The starting design was an antibody Fv directed at a bacterial DUF2442 domain-containing protein.

Target: MGILAIRADERVKDVRFTEETISVDLMDGRTITVPLVWYPRLLNATPEQRSQWKVSGGGYGIHWEEIDEDLSTEGMLRGAPAPRQNLSAAEGLAT

Starting design: VH: QVQLVQSGAEVKKPGASVKVSCKASGYTFLFDRIHWVRQAPGQGLEWMGYIRLDNGKTKYNEKFKGKATMTSDTSASTAYMELSSLRSDDTAVYYCARTYGHIYGFAYWGQGTTVTVSS VL: DIVMTQSPSTLSASVGDRVTITCKASQSVIILVAWYQQKPGKAPKLLISDASNLQSGVPSRFSGSGSGTEFTLTISSLQPDDFATYFCQQSLRLPYTFGQGTKLEIK

Co-folded model of the target and the binder:
């Protein structure tokens, strides 16, 4: 009996939204969920605009042509560098 | 720290071309974009377009299609902008700029490259 | 294209004054407005992102507000170092566009 090796694969499988979050499913079965306030173009997009994404960057990116937004799985894991000034110190603010 | 360093000033005659460089250093996210912004003497700022350093994909302000050509050298972390068929009204300072993280304002600017077109 | 219109084009004020610069967008840009300061011979400097988010290292006398189509930059107590030209910029839709600028002159 051996130890199973987990092989990371951070390529994008699927993207889902709530009113407050974006969730990205990875090919290796993990899911990254971050606050939508980190990405003002996405926060202020319609549901139709949010749904019009495609995989880019060899699988590691997500592109929204209509709103000119690109995210990467690496960038989501590292977090947004600056929250908006008038946001509270509530959990989920970007660091 | 993130830095953008541009090539030096250029003096050109009408009809010539010029290629401005912008070398990026410091931390870079996948899909980081180098934006180009023009400022004619005594005038405001004008967004010309951007290029992604990692893959060379571009978006142009339609006003500058045919005038400006943006390219990149990913291994050198350098973006280029070539201006063709120069005219006197192309005289300007040309800046490269980039965002920080996912904020949309340009937090980092090159020092600017003055291009002077005179006969 | 979204047109960003600043007013006034030129503003004269004294040290210590409270000054306000406005920027109107030709259509809603939600909160996706940045403000820049530019001194002669220098690159622009980002002051405010997302309408009201003060950038690191920018003095607290600077503030921004607004949403939709109207935005303001306020300097609560003008200092000699604040002589410059100020630009707003929208980043919602391509092409990204700047206001025409406001030259702030200190009496």
């Amino acid at each position: 009996m051996g130890i199973l090796a987990i092989r990371a694969d951070e390529r994008v499988k699927d993207v889902r939204f709530t009113e407050e979050t974006i969730s990205v499913d990875l090919m290796d079965g993990r899911t990254i969920t971050v606050p939508l306030v980190w990405y003002p173009r996405l926060l202020n997009a319609t549901p139709e605009q949010r749904s019009q994404w495609k995989v880019s960057g060899g699988g590691y990116g997500i592109h929204w042509e209509e709103i000119d937004e690109d995210l990467s799985t690496e960038g989501m894991l590292r977090g947004a560098p600056a929250p908006r000034q008038n946001l509270s110190a509530a959990e989920g603010l970007a660091t | 720290q993130v830095q953008l360093v541009q090539s030096g000033a250029e003096v050109k005659k009408p009809g010539a071309s010029v290629k401005v460089s912008c070398k990026a250093s410091g931390y870079t996210f996948l899909f980081d974009r180098i934006h180009w912004v023009r400022q004619a003497p005594g005038q405001g700022l004008e967004w010309m377009g951007y290029i992604r350093l990692d893959n060379g994909k571009t978006k142009y302000n339609e006003k500058f299609k045919g005038k400006a050509t943006m390219t990149s050298d990913t291994s050198a972390s350098t973006a280029y902008m070539e201006l063709s068929s120069l005219r006197s009204d192309d005289t300007a300072v040309y800046y490269c700029a980039r965002t920080y993280g996912h904020i949309y304002g340009f937090a980092y600017w090159g020092q600017g490259t003055t291009v002077t077109v005179s006969s | 294209d979204i047109v960003m219109t600043q007013s006034p084009s030129t503003l004269s004020a004294s040290v210590g004054d409270r000054v306000t610069i406005t920027c109107k967008a030709s259509q809603s840009v939600i909160i996706l407005v940045a403000w820049y300061q530019q001194k002669p011979g220098k690159a622009p400097k980002l002051l405010i992102s997302d309408a009201s988010n003060l950038q690191s290292g920018v003095p607290s006398r600077f503030s921004g507000s607004g949403s939709g189509t109207e935005f303001t930059l306020t300097i609560s107590s003008l200092q000699p170092d604040d002589f410059a030209t100020y630009f707003c910029q929208q980043s919602l839709r391509l092409p990204y566009t700047f206001g025409q600028g406001t030259k702030l002159e200190i009496k």

Binder residues are marked HC (heavy chain) or LC (light chain) and numbered sequentially along each chain; unmarked residues belong to the target. All structures and binding effects were computed, not measured.

HC Arg33, HC Arg52 and HC Lys59 formed salt bridges with an acidic target patch comprising Glu65, Asp68 and Asp70. HC Phe31 lay against Gly57, Tyr60, Gly61, Leu71 and Ser72, while HC Tyr104 and the light chain met the helix bearing Pro40, Arg41 and Asn44. Each variant was built on the best design so far, termed the template.

## Variant 1: HC Leu30

Introducing valine in place of HC Leu30 kept predicted affinity about the same. Leucine had packed against Ser72, whereas the shorter valine only grazed Ser72 and Glu74, suggesting that this packing mattered little. The template was unchanged.

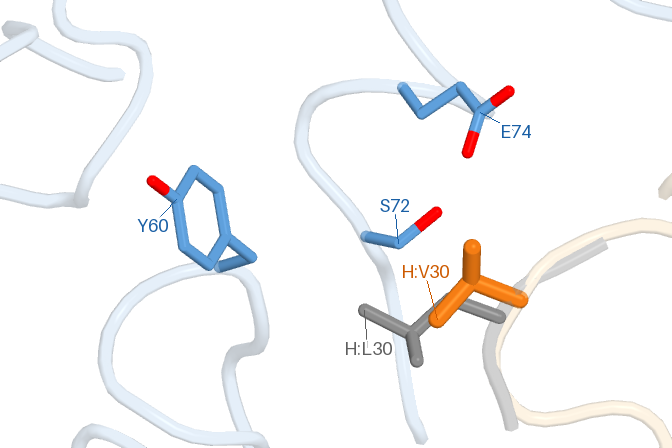
Valine (orange) in place of HC Leu30 (gray), with target Tyr60, Ser72 and Glu74 (blue). Each close-up shows one of several predicted models, with close polar atoms joined by dashes; only those that persist from model to model count as bonds in the text.

## Variant 2: HC Tyr50 and LC Tyr96

Glutamate in place of HC Tyr50, with arginine in place of LC Tyr96, was likely detrimental to binding and was dropped. Both tyrosines had hydrogen-bonded to Asp68, and LC Tyr96 also to Arg41. The mutations removed these bonds and set glutamate near Asp68 and arginine near Arg41, probably causing repulsion.

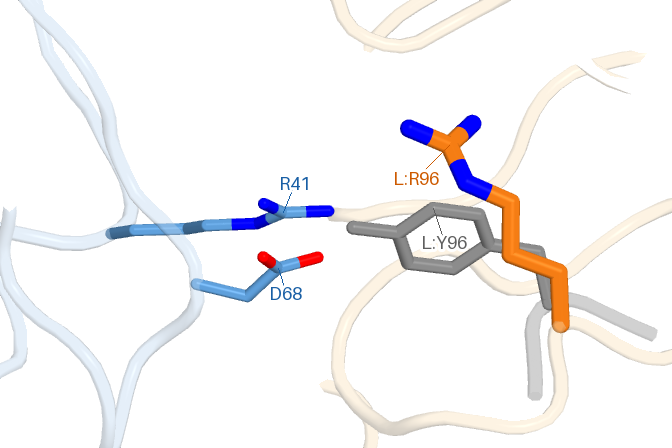
Arginine in place of LC Tyr96, with Arg41 and Asp68.

## Variant 3: HC Tyr104

Modelling placed alanine in place of HC Tyr104 above the template, and the mutation was adopted. Tyrosine had packed against Pro40, Arg41 and Glu69, hydrogen-bonding to the latter two; alanine made no lasting contact. The binder shifted, losing the LC Tyr96 bond to Asp68, while HC His102 bonded to Glu69 and LC Asp50 met Pro40. Removing the ring may have allowed a better overall fit.

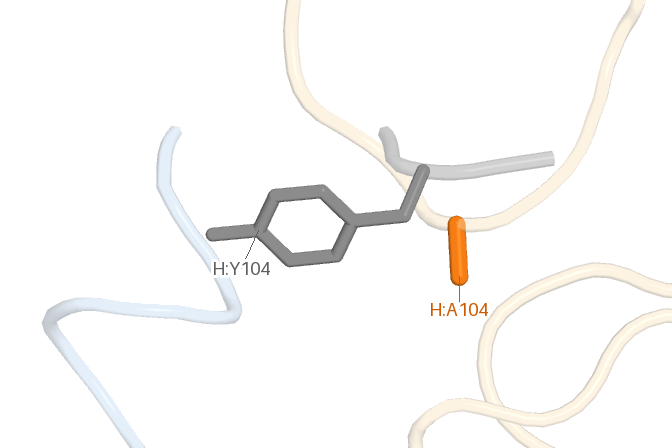
Alanine in place of HC Tyr104, with the previous binder overlaid on the new pose.

## Variant 4: HC Lys57 and LC Ser91

Predicted affinity decreased with histidine in place of HC Lys57 and tyrosine in place of LC Ser91, so neither was kept. Histidine lost lysine's marginal contact with His63, while tyrosine preserved the backbone hydrogen bond to Arg41. The binder moved, undoing the newly gained Glu69 and Pro40 contacts and parting HC Phe31 from Leu71.

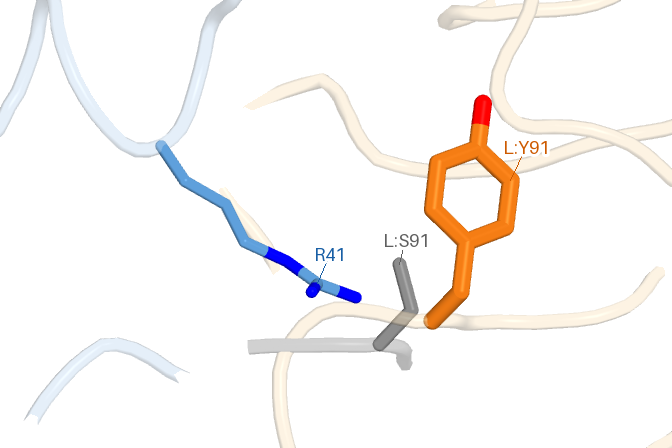
Tyrosine in place of LC Ser91, with Arg41.

## Variant 5: LC Leu32

Threonine in place of LC Leu32 was a predicted setback for binding and was discarded. Leucine had rested on Pro40, but the smaller, polar threonine only brushed Asn44. The lost nonpolar packing apparently outweighed a restored bond between LC Tyr96 and Asp68.

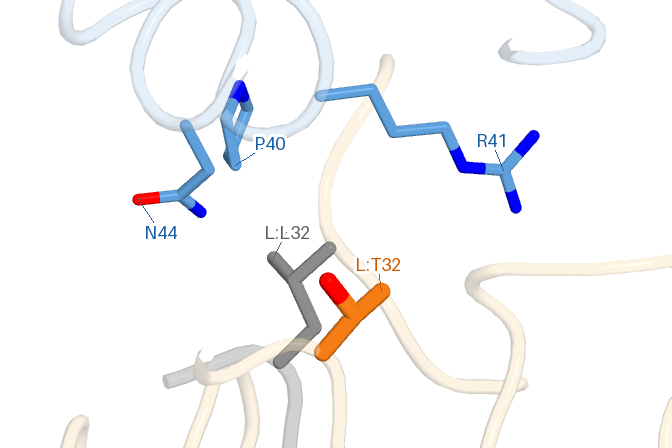
Threonine in place of LC Leu32, with Pro40, Arg41 and Asn44.

## Variant 6: HC His102 and LC Ile30

With isoleucine in place of HC His102 and threonine in place of LC Ile30, modelled binding was far inferior, and the template stood. Histidine had packed against Tyr39, Glu69 and Leu71 and hydrogen-bonded to Glu69, while LC Ile30 had contacted Asn44. The variant could not be positioned reliably, leaving its contacts unknown.

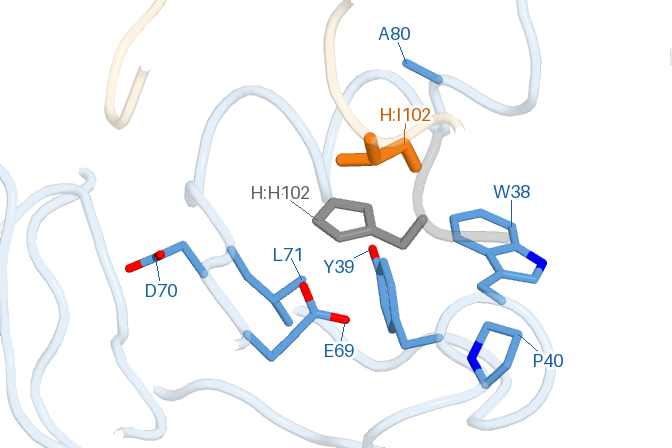
Isoleucine in place of HC His102, with Tyr39, Glu69 and Leu71.

## Variant 7: HC Leu30

Introducing isoleucine in place of HC Leu30 left predicted affinity much the same. Leucine by now only skimmed Ser72 and Glu74. Isoleucine packed against Ser72 without evident benefit and was not retained.

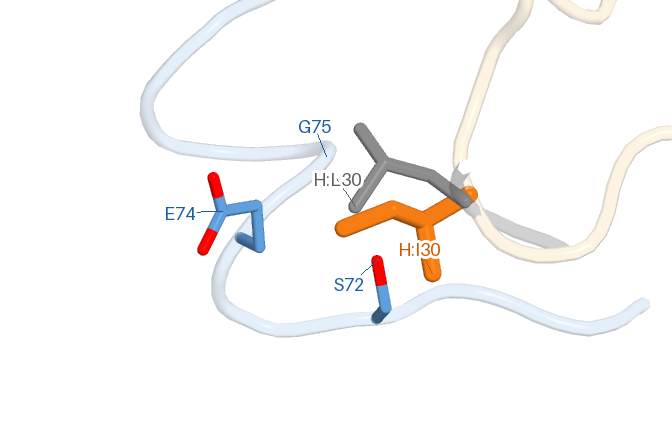
Isoleucine in place of HC Leu30, with Ser72, Glu74 and Gly75.

## Variant 8: HC Phe31 and HC Tyr100

Aspartate in place of HC Phe31, with glutamate in place of HC Tyr100, was likely harmful to binding and was dropped. Aspartate traded packing against Gly57, Gly61, Leu71 and Ser72 for a hydrogen bond to Ser72. Glutamate kept Pro81 but lost Ala80 and Pro83. New contacts elsewhere with Pro83 and Gln85 seemingly could not offset losing aromatic surface and adding negative charge near an acidic patch.

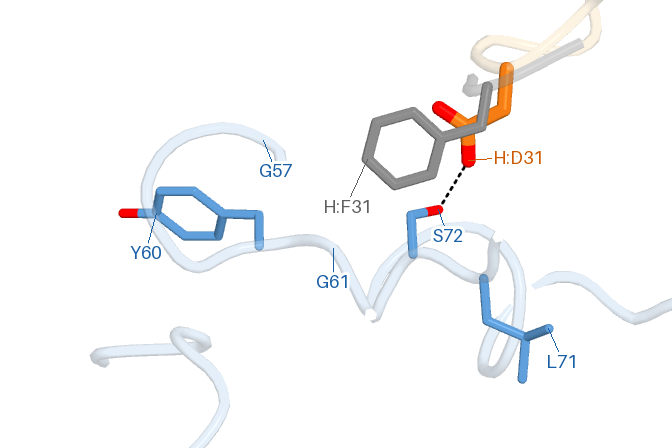
Aspartate in place of HC Phe31, with Gly57, Gly61, Leu71 and Ser72.

## Variant 9: HC Leu30 and HC His102

Lysine in place of HC Leu30, with asparagine in place of HC His102, was computed to be level with the template, which stood. Lysine, like leucine, scarcely reached Ser72 and Glu74. Asparagine lost Leu71 but kept the Tyr39 packing and Glu69 hydrogen bond, and bonded to the Asp70 backbone. Its amide plausibly filled histidine's polar role.

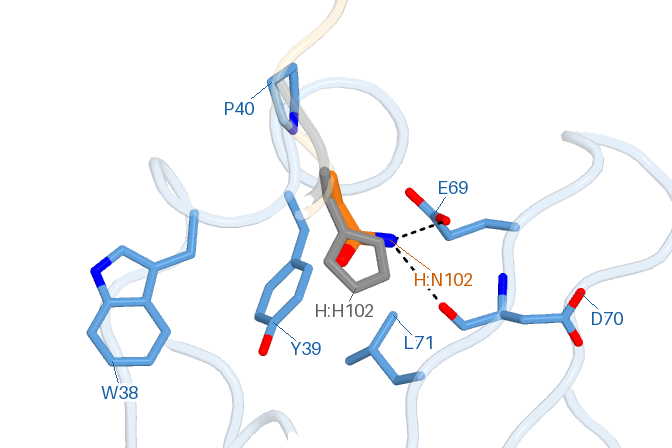
Asparagine in place of HC His102, with Tyr39, Glu69 and Asp70.

## Variant 10: HC His102 and LC Asn53

Predicted affinity fell sharply with valine in place of HC His102 and histidine in place of LC Asn53, and both were discarded. No dependable pose emerged. LC Asn53 had lacked a stable contact, and valine's side chain, like isoleucine's, cannot hydrogen-bond to Glu69. This implicated the HC mutation, although it was never tested alone.

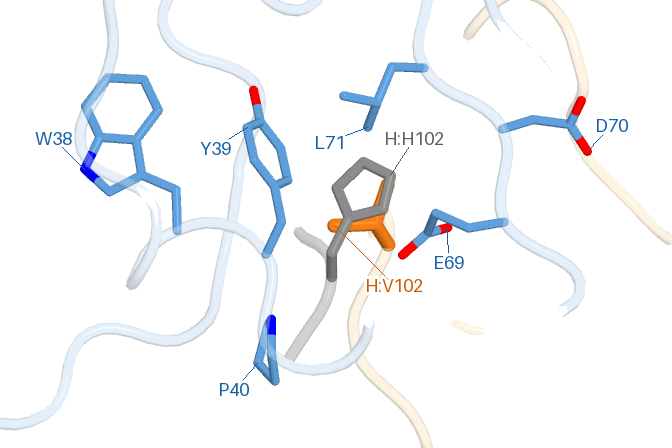
Valine in place of HC His102, with Tyr39, Glu69 and Leu71.

## Variant 11: LC Leu92 and LC Arg93

Introduced together, tryptophan in place of LC Leu92 and tyrosine in place of LC Arg93 improved predicted binding and entered the template. Leucine had hardly touched Arg41; tryptophan packed against it and bonded to it through its own backbone. Neither residue at LC 93 made steady contact. A broad ring suits arginine's flat charged group, perhaps offsetting the loss of LC Leu32 packing against Pro40 and of the LC Tyr96 bond to Arg41, but neither mutation was isolated.

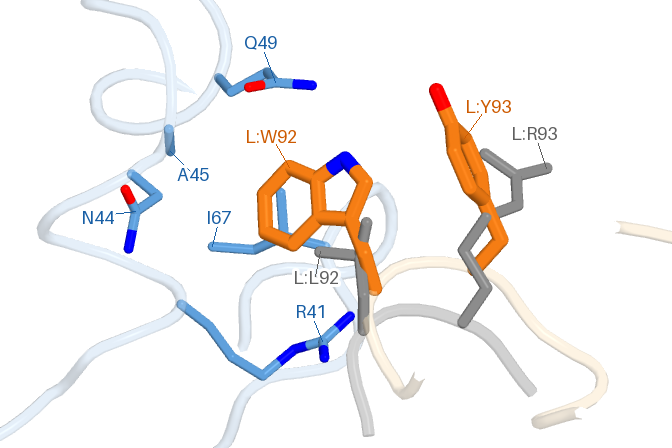
Tryptophan and tyrosine in place of LC Leu92 and LC Arg93, with Arg41, Asn44, Ala45 and Ile67.

## Variant 12: LC Ile30 and LC Leu32

The variant with glycine in place of LC Ile30 and isoleucine in place of LC Leu32 showed superior modelled binding and became the template. Glycine largely gave up packing against Asn44, while isoleucine settled on Pro40 and Asn44, which leucine had only brushed. The backbones of LC Val29 and LC Ile31 gained hydrogen bonds to Asn44, and LC Trp92 packed against it, although LC Leu94 left Asp68. Together, the mutations may have let the loop approach the helix more closely.

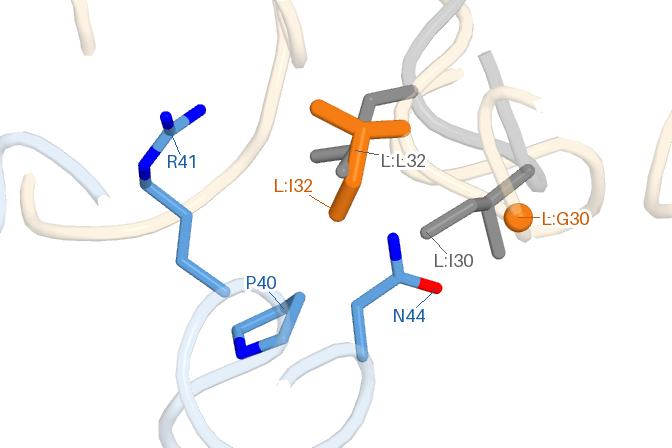
Glycine and isoleucine in place of LC Ile30 and LC Leu32, with Pro40, Arg41 and Asn44.

## Variant 13: LC Ser91

Introducing tyrosine in place of LC Ser91 alone lowered predicted affinity, so serine stayed. The backbone bond to Arg41 persisted, but HC His102 lost its bond to Glu69, as in variant 4. The added bulk probably disturbed the neighbouring interface.

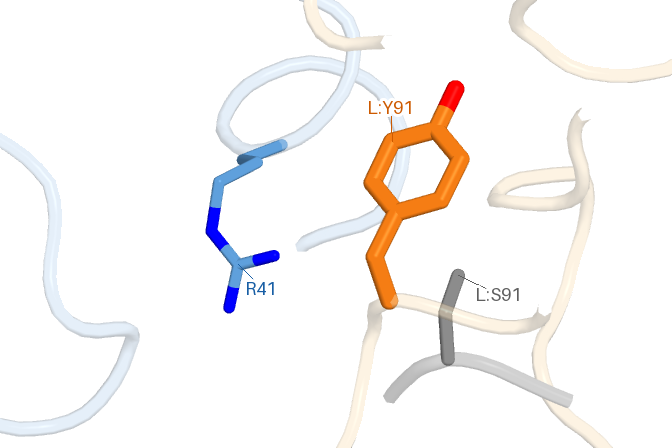
Tyrosine in place of LC Ser91, with Arg41.

## Variant 14: HC Lys59

Arginine in place of HC Lys59 was likely neutral for binding and was not adopted. It kept lysine's salt bridge to Glu65 and added one to Asp68, perhaps redundant because HC Arg33 already paired with that residue.

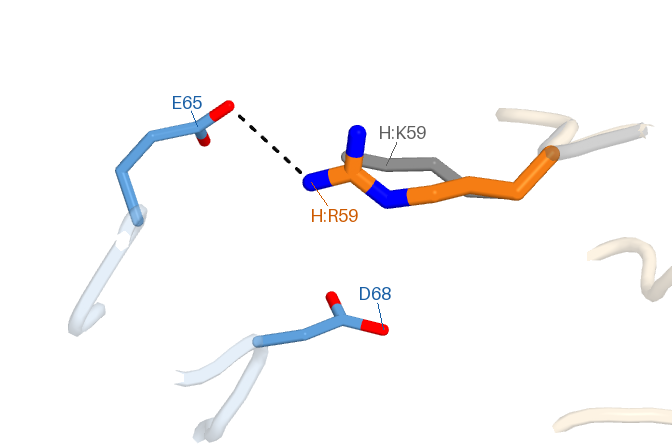
Arginine in place of HC Lys59, with Glu65 and Asp68 and the previous binder overlaid on the new pose.

## Variant 15: HC Phe31 and LC Ser91

Histidine in place of HC Phe31, with tyrosine in place of LC Ser91, fell below the template in the modelling and was dropped. Phenylalanine had covered Gly57, Gly61, Asp70, Leu71 and Ser72; histidine retained only Ser72. Tyrosine kept the backbone bond to Arg41 but had been unfavourable alone, so histidine was not necessarily responsible.

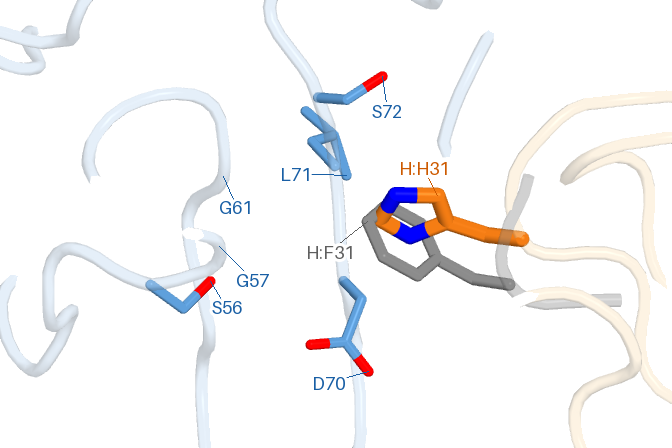
Histidine in place of HC Phe31, with Gly57, Gly61, Asp70, Leu71 and Ser72.

## Variant 16: HC Phe29 and HC Phe31

Predicted affinity was maintained with tyrosine in place of HC Phe29 and histidine in place of HC Phe31, and the template stood. Tyrosine preserved packing against Pro81, while histidine contacted only Asp70. The contacts did not explain why the reduced packing was tolerated.

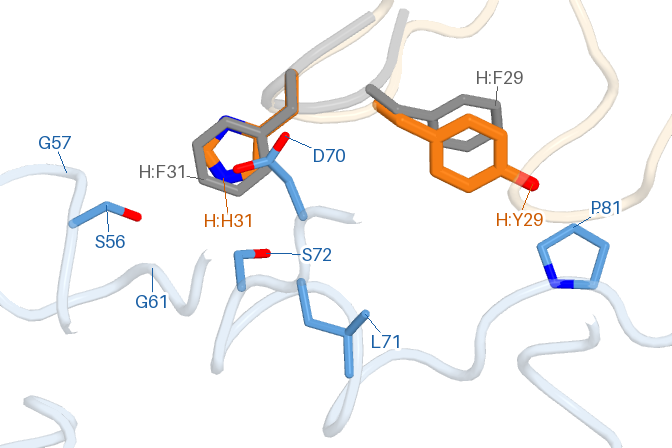
Tyrosine and histidine in place of HC Phe29 and HC Phe31, with Asp70, Ser72 and Pro81.

## Final design

The best design was variant 12, which also carried the mutations of variants 3 and 11. Its predicted binding was far better than that of the starting design.

Final sequence: VH: QVQLVQSGAEVKKPGASVKVSCKASGYTFLFDRIHWVRQAPGQGLEWMGYIRLDNGKTKYNEKFKGKATMTSDTSASTAYMELSSLRSDDTAVYYCARTYGHIAGFAYWGQGTTVTVSS VL: DIVMTQSPSTLSASVGDRVTITCKASQSVGIIVAWYQQKPGKAPKLLISDASNLQSGVPSRFSGSGSGTEFTLTISSLQPDDFATYFCQQSWYLPYTFGQGTKLEIK

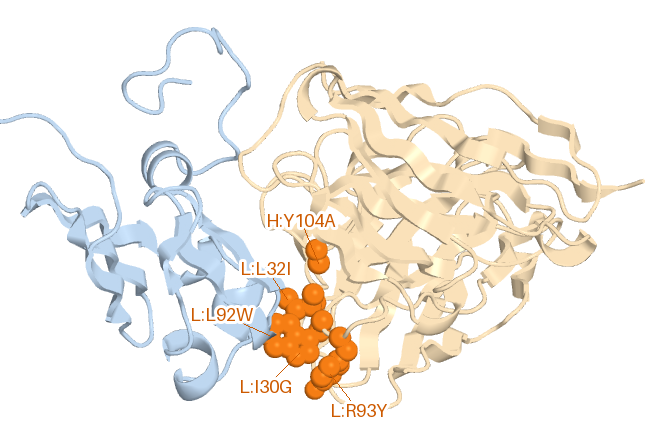
The final complex, with the target pale blue, the binder pale orange and mutated side chains as orange spheres.

At the target's helix, the predictions favoured close light-chain packing and backbone hydrogen bonds to Arg41 and Asn44. These came with two pairs, LC Trp92 with LC Tyr93 and LC Gly30 with LC Ile32. Small residues were preferred to tyrosine at HC 104 and LC 91, and leucine to threonine at LC 32.

At the acidic patch, the favoured design retained positive charges at HC 33, 52 and 59, tyrosine at HC 50, and a hydrogen-bond donor for Glu69 at HC 102. Aromatic rings at HC 29, 31 and 100 supplied packing, while HC 30 tolerated every replacement tried. Although tested only in pairs, like charges beside Asp68 or Arg41, acidic residues at HC 31 and 100, and branched nonpolar residues at HC 102 appeared best avoided.